The target was an Xcc1710-like domain-containing protein from Coxiellaceae.

Target sequence: MLLTENIGVGNYRIQSYDSKSVLINETLYTSSVVVFPSVLIENWGPKSLEDIKIRHFRSIFSLNPETIILGTGRKFSFLDPEKLELLLQQKIGIECMDTGAACRTYSALNSQGRRVAAALII

Starting antibody Fv, with VH and VL each numbered sequentially: VH: EVQLVESGGGLVQPGGSLRLSCAASGFTISLQWMHWVRQAPGKGLEWVAAIFPLSGATYYADSVKGRFTISADTSKNTAYLQMNSLRAEDTAVYYCSRFSIYYGFDVWGQGTLVTVSS VL: DIQMTQSPSSLSASVGDRVTITCRASQDIRKFLAWYQQKPGKAPKLLIYSASKLYSGVPSRFSGSRSGTDFTLTISSLQPEDFATYYCQQSRSSEFTFGQGTKVEIK

A model of the two together, with the target as the first chain:
Amino acid sequence: MLLTENIGVGNYRIQSYDSKSVLINETLYTSSVVVFPSVLIENWGPKSLEDIKIRHFRSIFSLNPETIILGTGRKFSFLDPEKLELLLQQKIGIECMDTGAACRTYSALNSQGRRVAAALII
Amino acid sequence: EVQLVESGGGLVQPGGSLRLSCAASGFTISLQWMHWVRQAPGKGLEWVAAIFPLSGATYYADSVKGRFTISADTSKNTAYLQMNSLRAEDTAVYYCSRFSIYYGFDVWGQGTLVTVSS
Amino acid sequence: DIQMTQSPSSLSASVGDRVTITCRASQDIRKFLAWYQQKPGKAPKLLIYSASKLYSGVPSRFSGSRSGTDFTLTISSLQPEDFATYYCQQSRSSEFTFGQGTKVEIK
């Protein structure tokens, strides 16, 4: 798990997204990230949906989010069913959408105080 | 109990419009993929449209692009299908369904009949 | 668009028969395939997800399998309540498609 943030700082907000980068708390990220209200994982690892392994979700499991919002990149796609089955065992929901939609979903839920993790393929 | 109830079907002339509603109960639609699937009399199932209500992301079958608009009102826990420029081939029972990423279309409504005829 | 071709279009069978329905995808859809049952005047009902996984509450006589782009639904011993139309459906792309359906009738 690559945690780069001070847990006591507050609320990570997604400010903009343009398919190549995401602006989070005034810092631009050009590689895949996980955004949670209290934590940012800057070097999440996967560069595409196909690169995702179950281990990439372990750091997210420890955050105990209500739901994982997986941004699959420019094109919407679904995570492999076998990987979804293993996630189901953790009792944490997941939804897949293109990364732009994921950013909008995180922002809406974050503004409501919901504890969701946006896992963004950039 | 998880439930979807469609309404708004009826008889309409070619070129006309209808708005279908899908009221959900027992779950909140805001974080669910909501779909419309139709079935012409005596024919198979045809996927029509999808929405993820919270983000507003939408997808459409080629046969309805430009004529149909899927939408949702999360405060009313209801999805909609606005159907414009209706044609005879749009005659069908229209089902609302939830798509679970884990399971597929695991919740269906009873359907509402749309008949497009002169 | 990903086309799903079901065969046969219909079949007649007796209670107790083994029934096999096939569905072919026009391109690789991995395991993004589900099977549905529909009785006249009713909404479809999910049977099999992820090509081979049995949905909750579905009898174990139903099974699904995959070989490349060919998918099979099997009913090991047909029961009176299994006379229905069966559909496969792909979710590999954001534009979902169904097979044309297979009607299973009493002989």

Every structure and outcome below came from prediction, and no binding was measured.

## Candidate 1

VH S55W/VH Y102I ranked far lower than the parent sequence, initially the starting design. VH Ser55, in CDR-H2, had rested against target Ala101, with a backbone hydrogen bond to Arg104. VH Tyr102, in CDR-H3, had covered target Leu84, Leu88 and Ile94 and hydrogen-bonded to the Ile92 backbone. No reliable pose emerged, so crowding by tryptophan and loss of the tyrosine ring were only possible explanations.

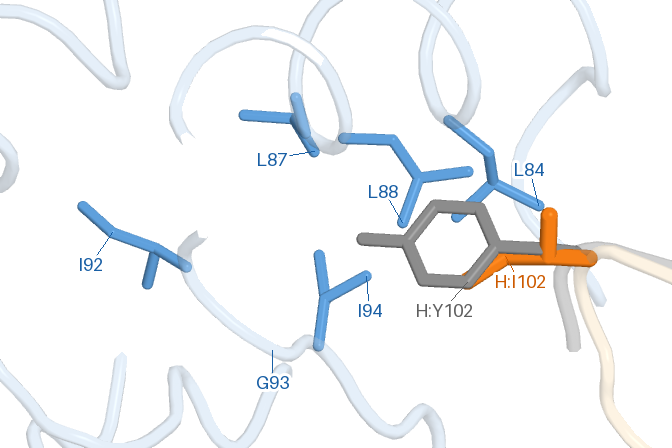
VH Y102I near target Leu84, Leu88, Ile92 and Ile94, with the old side chain gray, the new one orange and target residues blue. Throughout, dashed lines are the polar contacts of just the one model drawn; the text goes by what most predictions agree on, which may be fewer bonds.

## Candidate 2

With VH A57M/VL K53N, the design ranked far lower, and its placement on the target was uncertain. VH Ala57 had just grazed target Ala101, while VL Lys53, in CDR-L2, had formed a salt bridge with target Glu85. Methionine demanded more room and asparagine removed the charge, but their effects could not be separated.

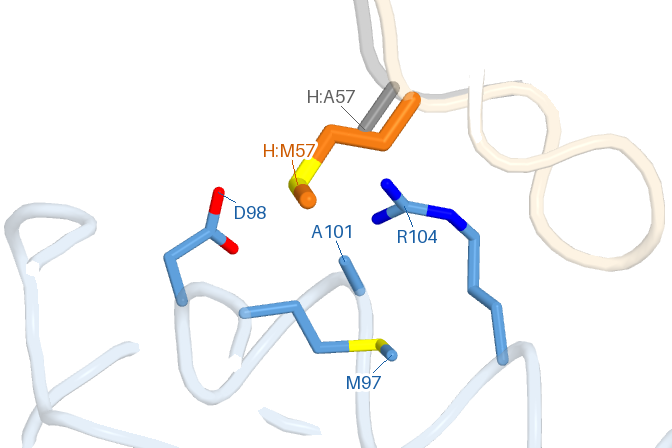
VH A57M beside target Met97, Asp98, Ala101 and Arg104.

## Candidate 3

VH S55A/VL F32A ranked higher and became the parent sequence. VH Ala55 kept serine's contacts with target Ala101 and Arg104, needing no hydroxyl for a bond made through the backbone. In CDR-L1, VL Phe32 had lain against target Phe78, Leu79 and Pro81, whereas alanine only brushed Pro81. Meanwhile, VH Tyr102 reached target Leu87 and VL Arg92 paired with target Asp80. The smaller side chains may together have let neighboring loops settle better.

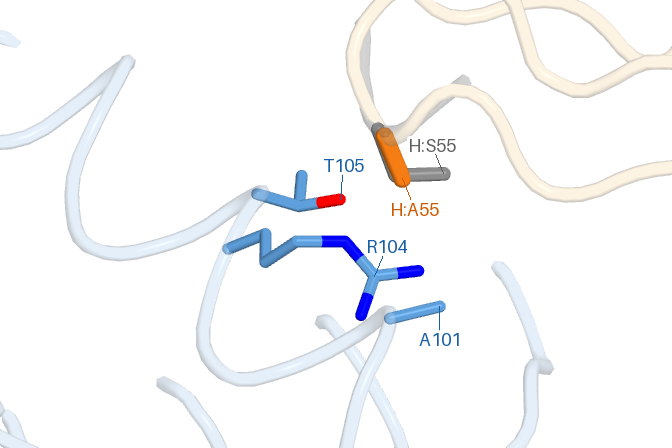
VH S55A beside target Ala101, Arg104 and Thr105.

## Candidate 4

The single swap VL R92K, in CDR-L3, ranked higher and was carried forward. Lysine preserved arginine's salt bridge with target Asp80. Its smaller charged group may have suited this loop, although the unchanged contact did not explain the gain.

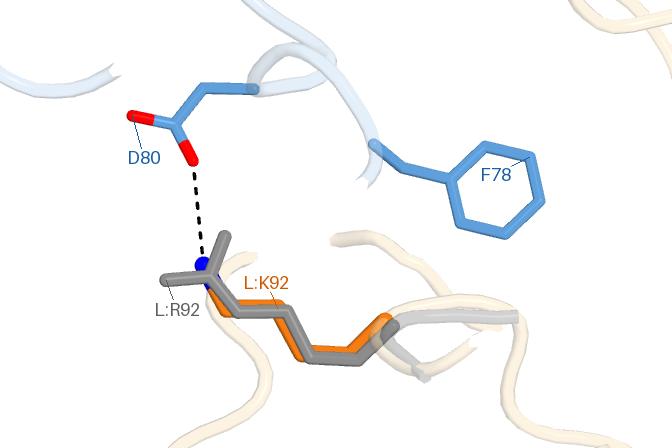
VL R92K near target Phe78 and Asp80.

## Candidate 5

VH A55P ranked lower. Proline lay against target Arg104 and Thr105, giving up alanine's contact with Ala101 and its backbone bond to Arg104. VH Leu31 newly met target Glu66 and Thr67, and VH Phe52 met Ile69, but VH Trp33 left target Phe76 and VH Tyr102 left Ile94. The rigid ring probably altered CDR-H2 enough to shift the interface.

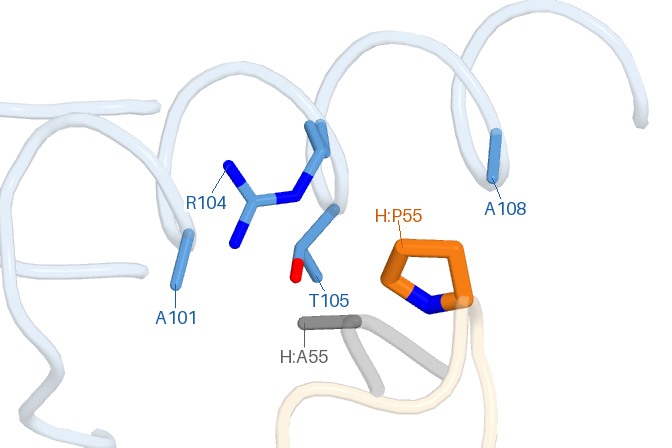
VH A55P among target Ala101, Arg104, Thr105 and Ala108.

## Candidate 6

Combining VH F99L/VL S50I gave a design that ranked lower. VH Leu99 still touched target Phe78, as phenylalanine had. VL Ile50 pressed against target Pro81, which serine had scarcely reached, and VH Leu54 gained target Thr105. The added contacts did not account for the decline; losing an aromatic partner for Phe78 was one possible cause.

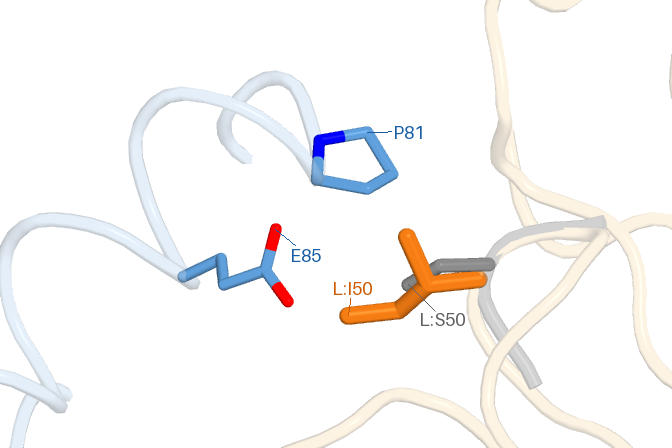
VL S50I near target Pro81 and Glu85.

## Candidate 7

VH Y103S/VL R30E fell far lower in rank. Serine lost the hold that VH Tyr103 had on target Leu88. VL Arg30 had formed salt bridges with target Asp80 and Glu82, but its glutamate replacement ended up near the like charge of target Glu50. VH Tyr102 also lost target Leu87, and VL Lys92 lost Asp80. Charge repulsion and reduced hydrophobic cover could both have contributed.

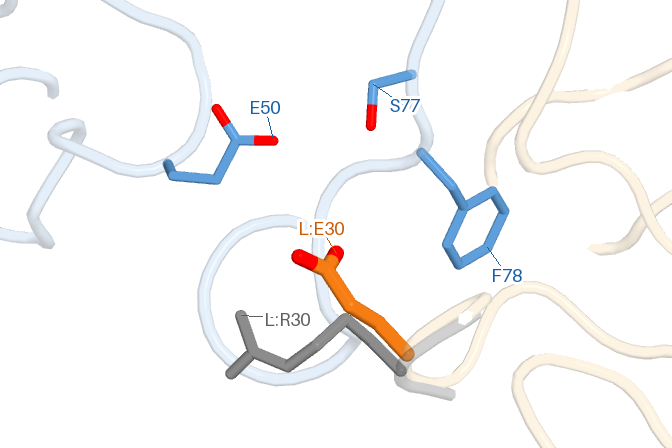
VL R30E with target Glu50, Ser77 and Phe78, the old binder superimposed on the new pose.

## Candidate 8

On its own, VH F52R ranked far lower. Phenylalanine had lain across target Glu95 and Met97. Arginine left Met97, formed a salt bridge with Glu95 and hydrogen-bonded to the Cys96 backbone, while VH Tyr102 gained a bond to the target Ile94 backbone. However, VH Trp33 lost its Cys96 bond and Met97 contact, and VH Ile101 lost Glu95. The new polar bonds apparently could not replace a snug aromatic fit on this strand.

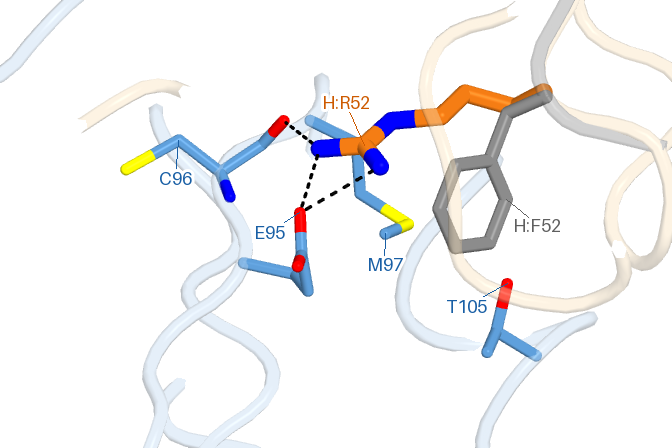
VH F52R beside target Glu95, Cys96, Met97 and Thr105.

## Candidate 9

The swaps VH I101L/VL Y49A ranked far lower. VH Leu101 retained isoleucine's contacts with target Phe78, Ile94, Glu95 and Cys96 but missed Leu84. VH Tyr102 lost target Leu87, VH Tyr103 lost Leu88, and VL Lys92 lost Asp80. Framework position VL 49 had no stable target contact with either residue. Changed branching at VH 101, or lost support from the framework tyrosine, may have unsettled CDR-H3.

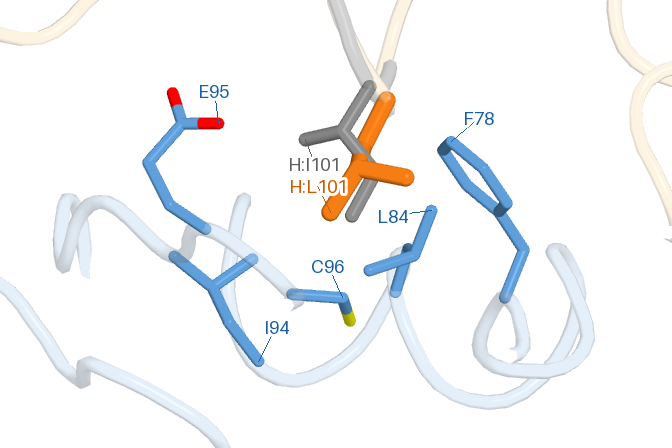
VH I101L among target Phe78, Leu84, Ile94, Glu95 and Cys96.

## Candidate 10

VH A57S/VL S91F ranked lower. VH Ser57 hydrogen-bonded to target Arg104, which alanine had only skimmed along with Ala101. VL Phe91, despite its size, touched target Phe78 as lightly as serine had, and VH Ile101 lost target Cys96. Either swap might have nudged CDR-H3 at a cost that outweighed the new bond.

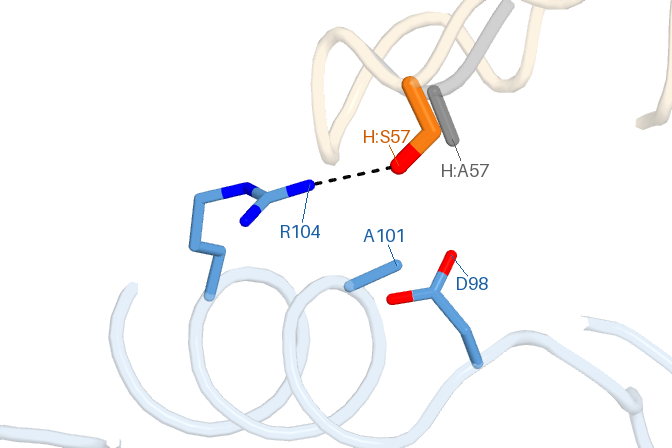
VH A57S near target Asp98, Ala101 and Arg104.

## Candidate 11

Tested alone, VH A57V also ranked lower. Valine sat more firmly against target Ala101 than alanine had, and VH Phe52 and Ala55 gained target Thr105. Yet VH Trp33 lost target Phe76 and its Cys96 backbone bond, and VH Leu54 lost Ala108. Extra bulk seemed to displace the binder, which could also have happened with methionine here.

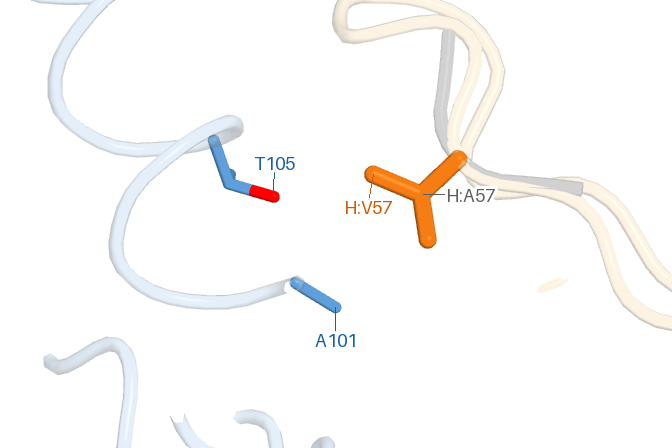
VH A57V with target Ala101 and Thr105, the old binder superimposed on the new pose.

## Candidate 12

VL K53S/VL E95Q ranked level with the parent sequence and was not retained. Serine gave up the salt bridge from VL Lys53 to target Glu85, while VL 95 had no lasting target contact before or after. That bridge appeared dispensable, unless removing the negative charge at VL 95 compensated for it.

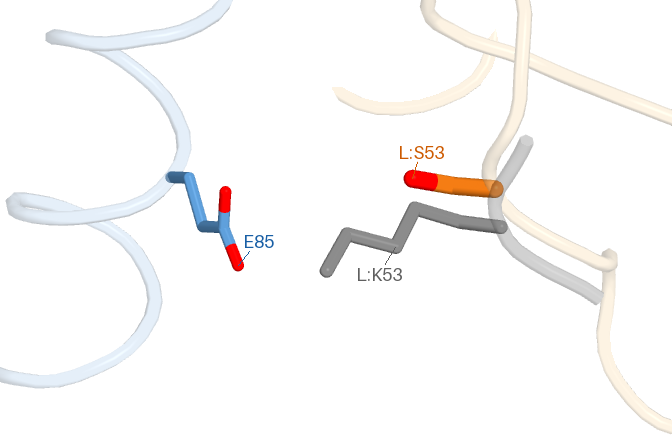
VL K53S near target Glu85.

## Candidate 13

VH Y59H/VL K31G ranked higher, and both swaps entered the parent sequence. VH His59 kept a ring against target Phe76 but dropped tyrosine's hydrogen bond to Asp98. VL Gly31 only grazed target Pro81, against which lysine had rested. These losses left the gain unexplained, though a smaller ring or a more flexible CDR-L1 might have eased the fit.

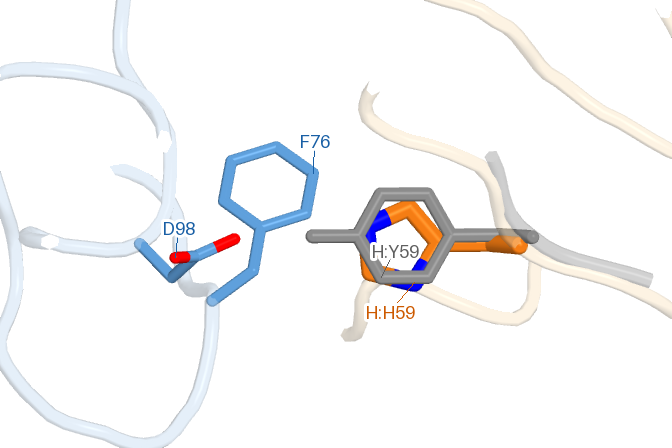
VH Y59H beside target Phe76 and Asp98.

## Candidate 14

Far lower in rank came VH L54K/VL F96D. VH Leu54 had nestled against target Ala108 and Leu109; lysine kept Ala108 but traded Leu109 for Thr105. VL Asp96 lost phenylalanine's contact with target Phe78. Both swaps brought charge to nonpolar surfaces, probably a poor exchange for hydrophobic packing.

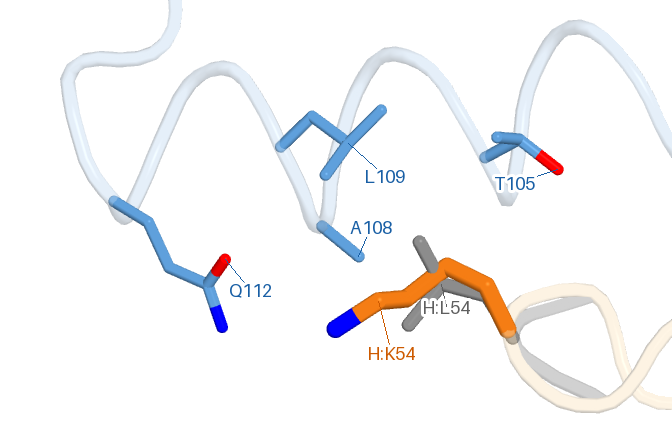
VH L54K near target Thr105, Ala108, Leu109 and Gln112.

## Candidate 15

VH Y103P/VL F96P ranked far lower. Neither proline held the target, so VH 103 lost target Leu88 and VL 96 lost Phe78. Neighboring VH Tyr102 lost target Leu84, Leu87 and its Ile92 backbone bond, although VL Lys53 regained its salt bridge with target Glu85. Removing the aromatic rings and constraining both CDR3 loops plausibly disrupted the hydrophobic center.

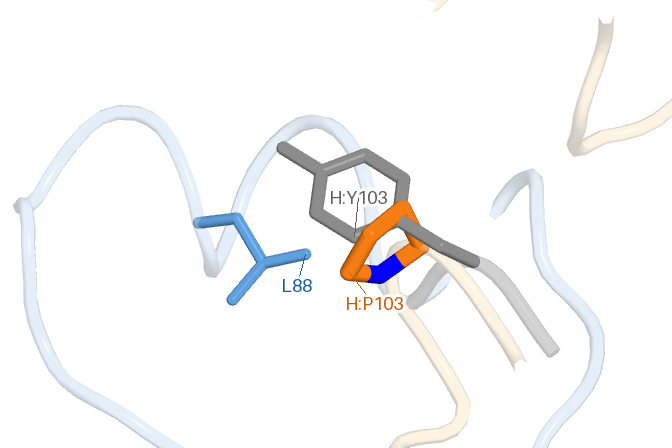
VH Y103P near target Leu88.

## The resulting design and the target's preferences

Candidate 13 was the best overall and ranked far higher than the starting design, with a confidently predicted interface. It carried VH S55A/VH Y59H/VL K31G/VL F32A/VL R92K.

Final sequence: VH: EVQLVESGGGLVQPGGSLRLSCAASGFTISLQWMHWVRQAPGKGLEWVAAIFPLAGATHYADSVKGRFTISADTSKNTAYLQMNSLRAEDTAVYYCSRFSIYYGFDVWGQGTLVTVSS VL: DIQMTQSPSSLSASVGDRVTITCRASQDIRGALAWYQQKPGKAPKLLIYSASKLYSGVPSRFSGSRSGTDFTLTISSLQPEDFATYYCQQSKSSEFTFGQGTKVEIK

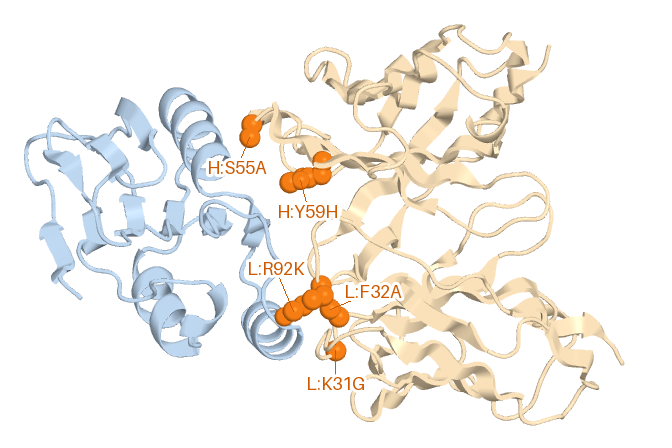
The final complex, with the target pale blue, the binder pale orange and side chains that differ from the start shown as orange spheres.

The predictions favored a hydrophobic center, with VH Ile101, Tyr102 and Tyr103 covering the target surface formed by Leu84, Leu87, Leu88 and Ile94, and aromatic VH Phe99 and VL Phe96 meeting target Phe78. VH Trp33 and Phe52 lay along the target strand from Glu95 to Met97, while VH Leu31 and Leu54 covered Leu109. Hydrogen bonds to the target backbone came from VH Trp33 at Cys96 and VH Tyr102 at Ile92.

Around that center, the preferred designs had alanine at VH 55 and 57, histidine at VH 59 against target Phe76, and small residues at VL 31 and 32 beside target Pro81. Positive charge at VL 30 and 92 complemented target Asp80, with lysine preferred at VL 92.

The predictions argued against arginine at VH 52, proline at VH 55 and added bulk at VH 57. Less directly, since the swaps came in pairs, they disfavored negative charge at VL 30 and charge or proline in place of the hydrophobic contact residues. A new contact was generally not worth having if it disturbed the existing packing.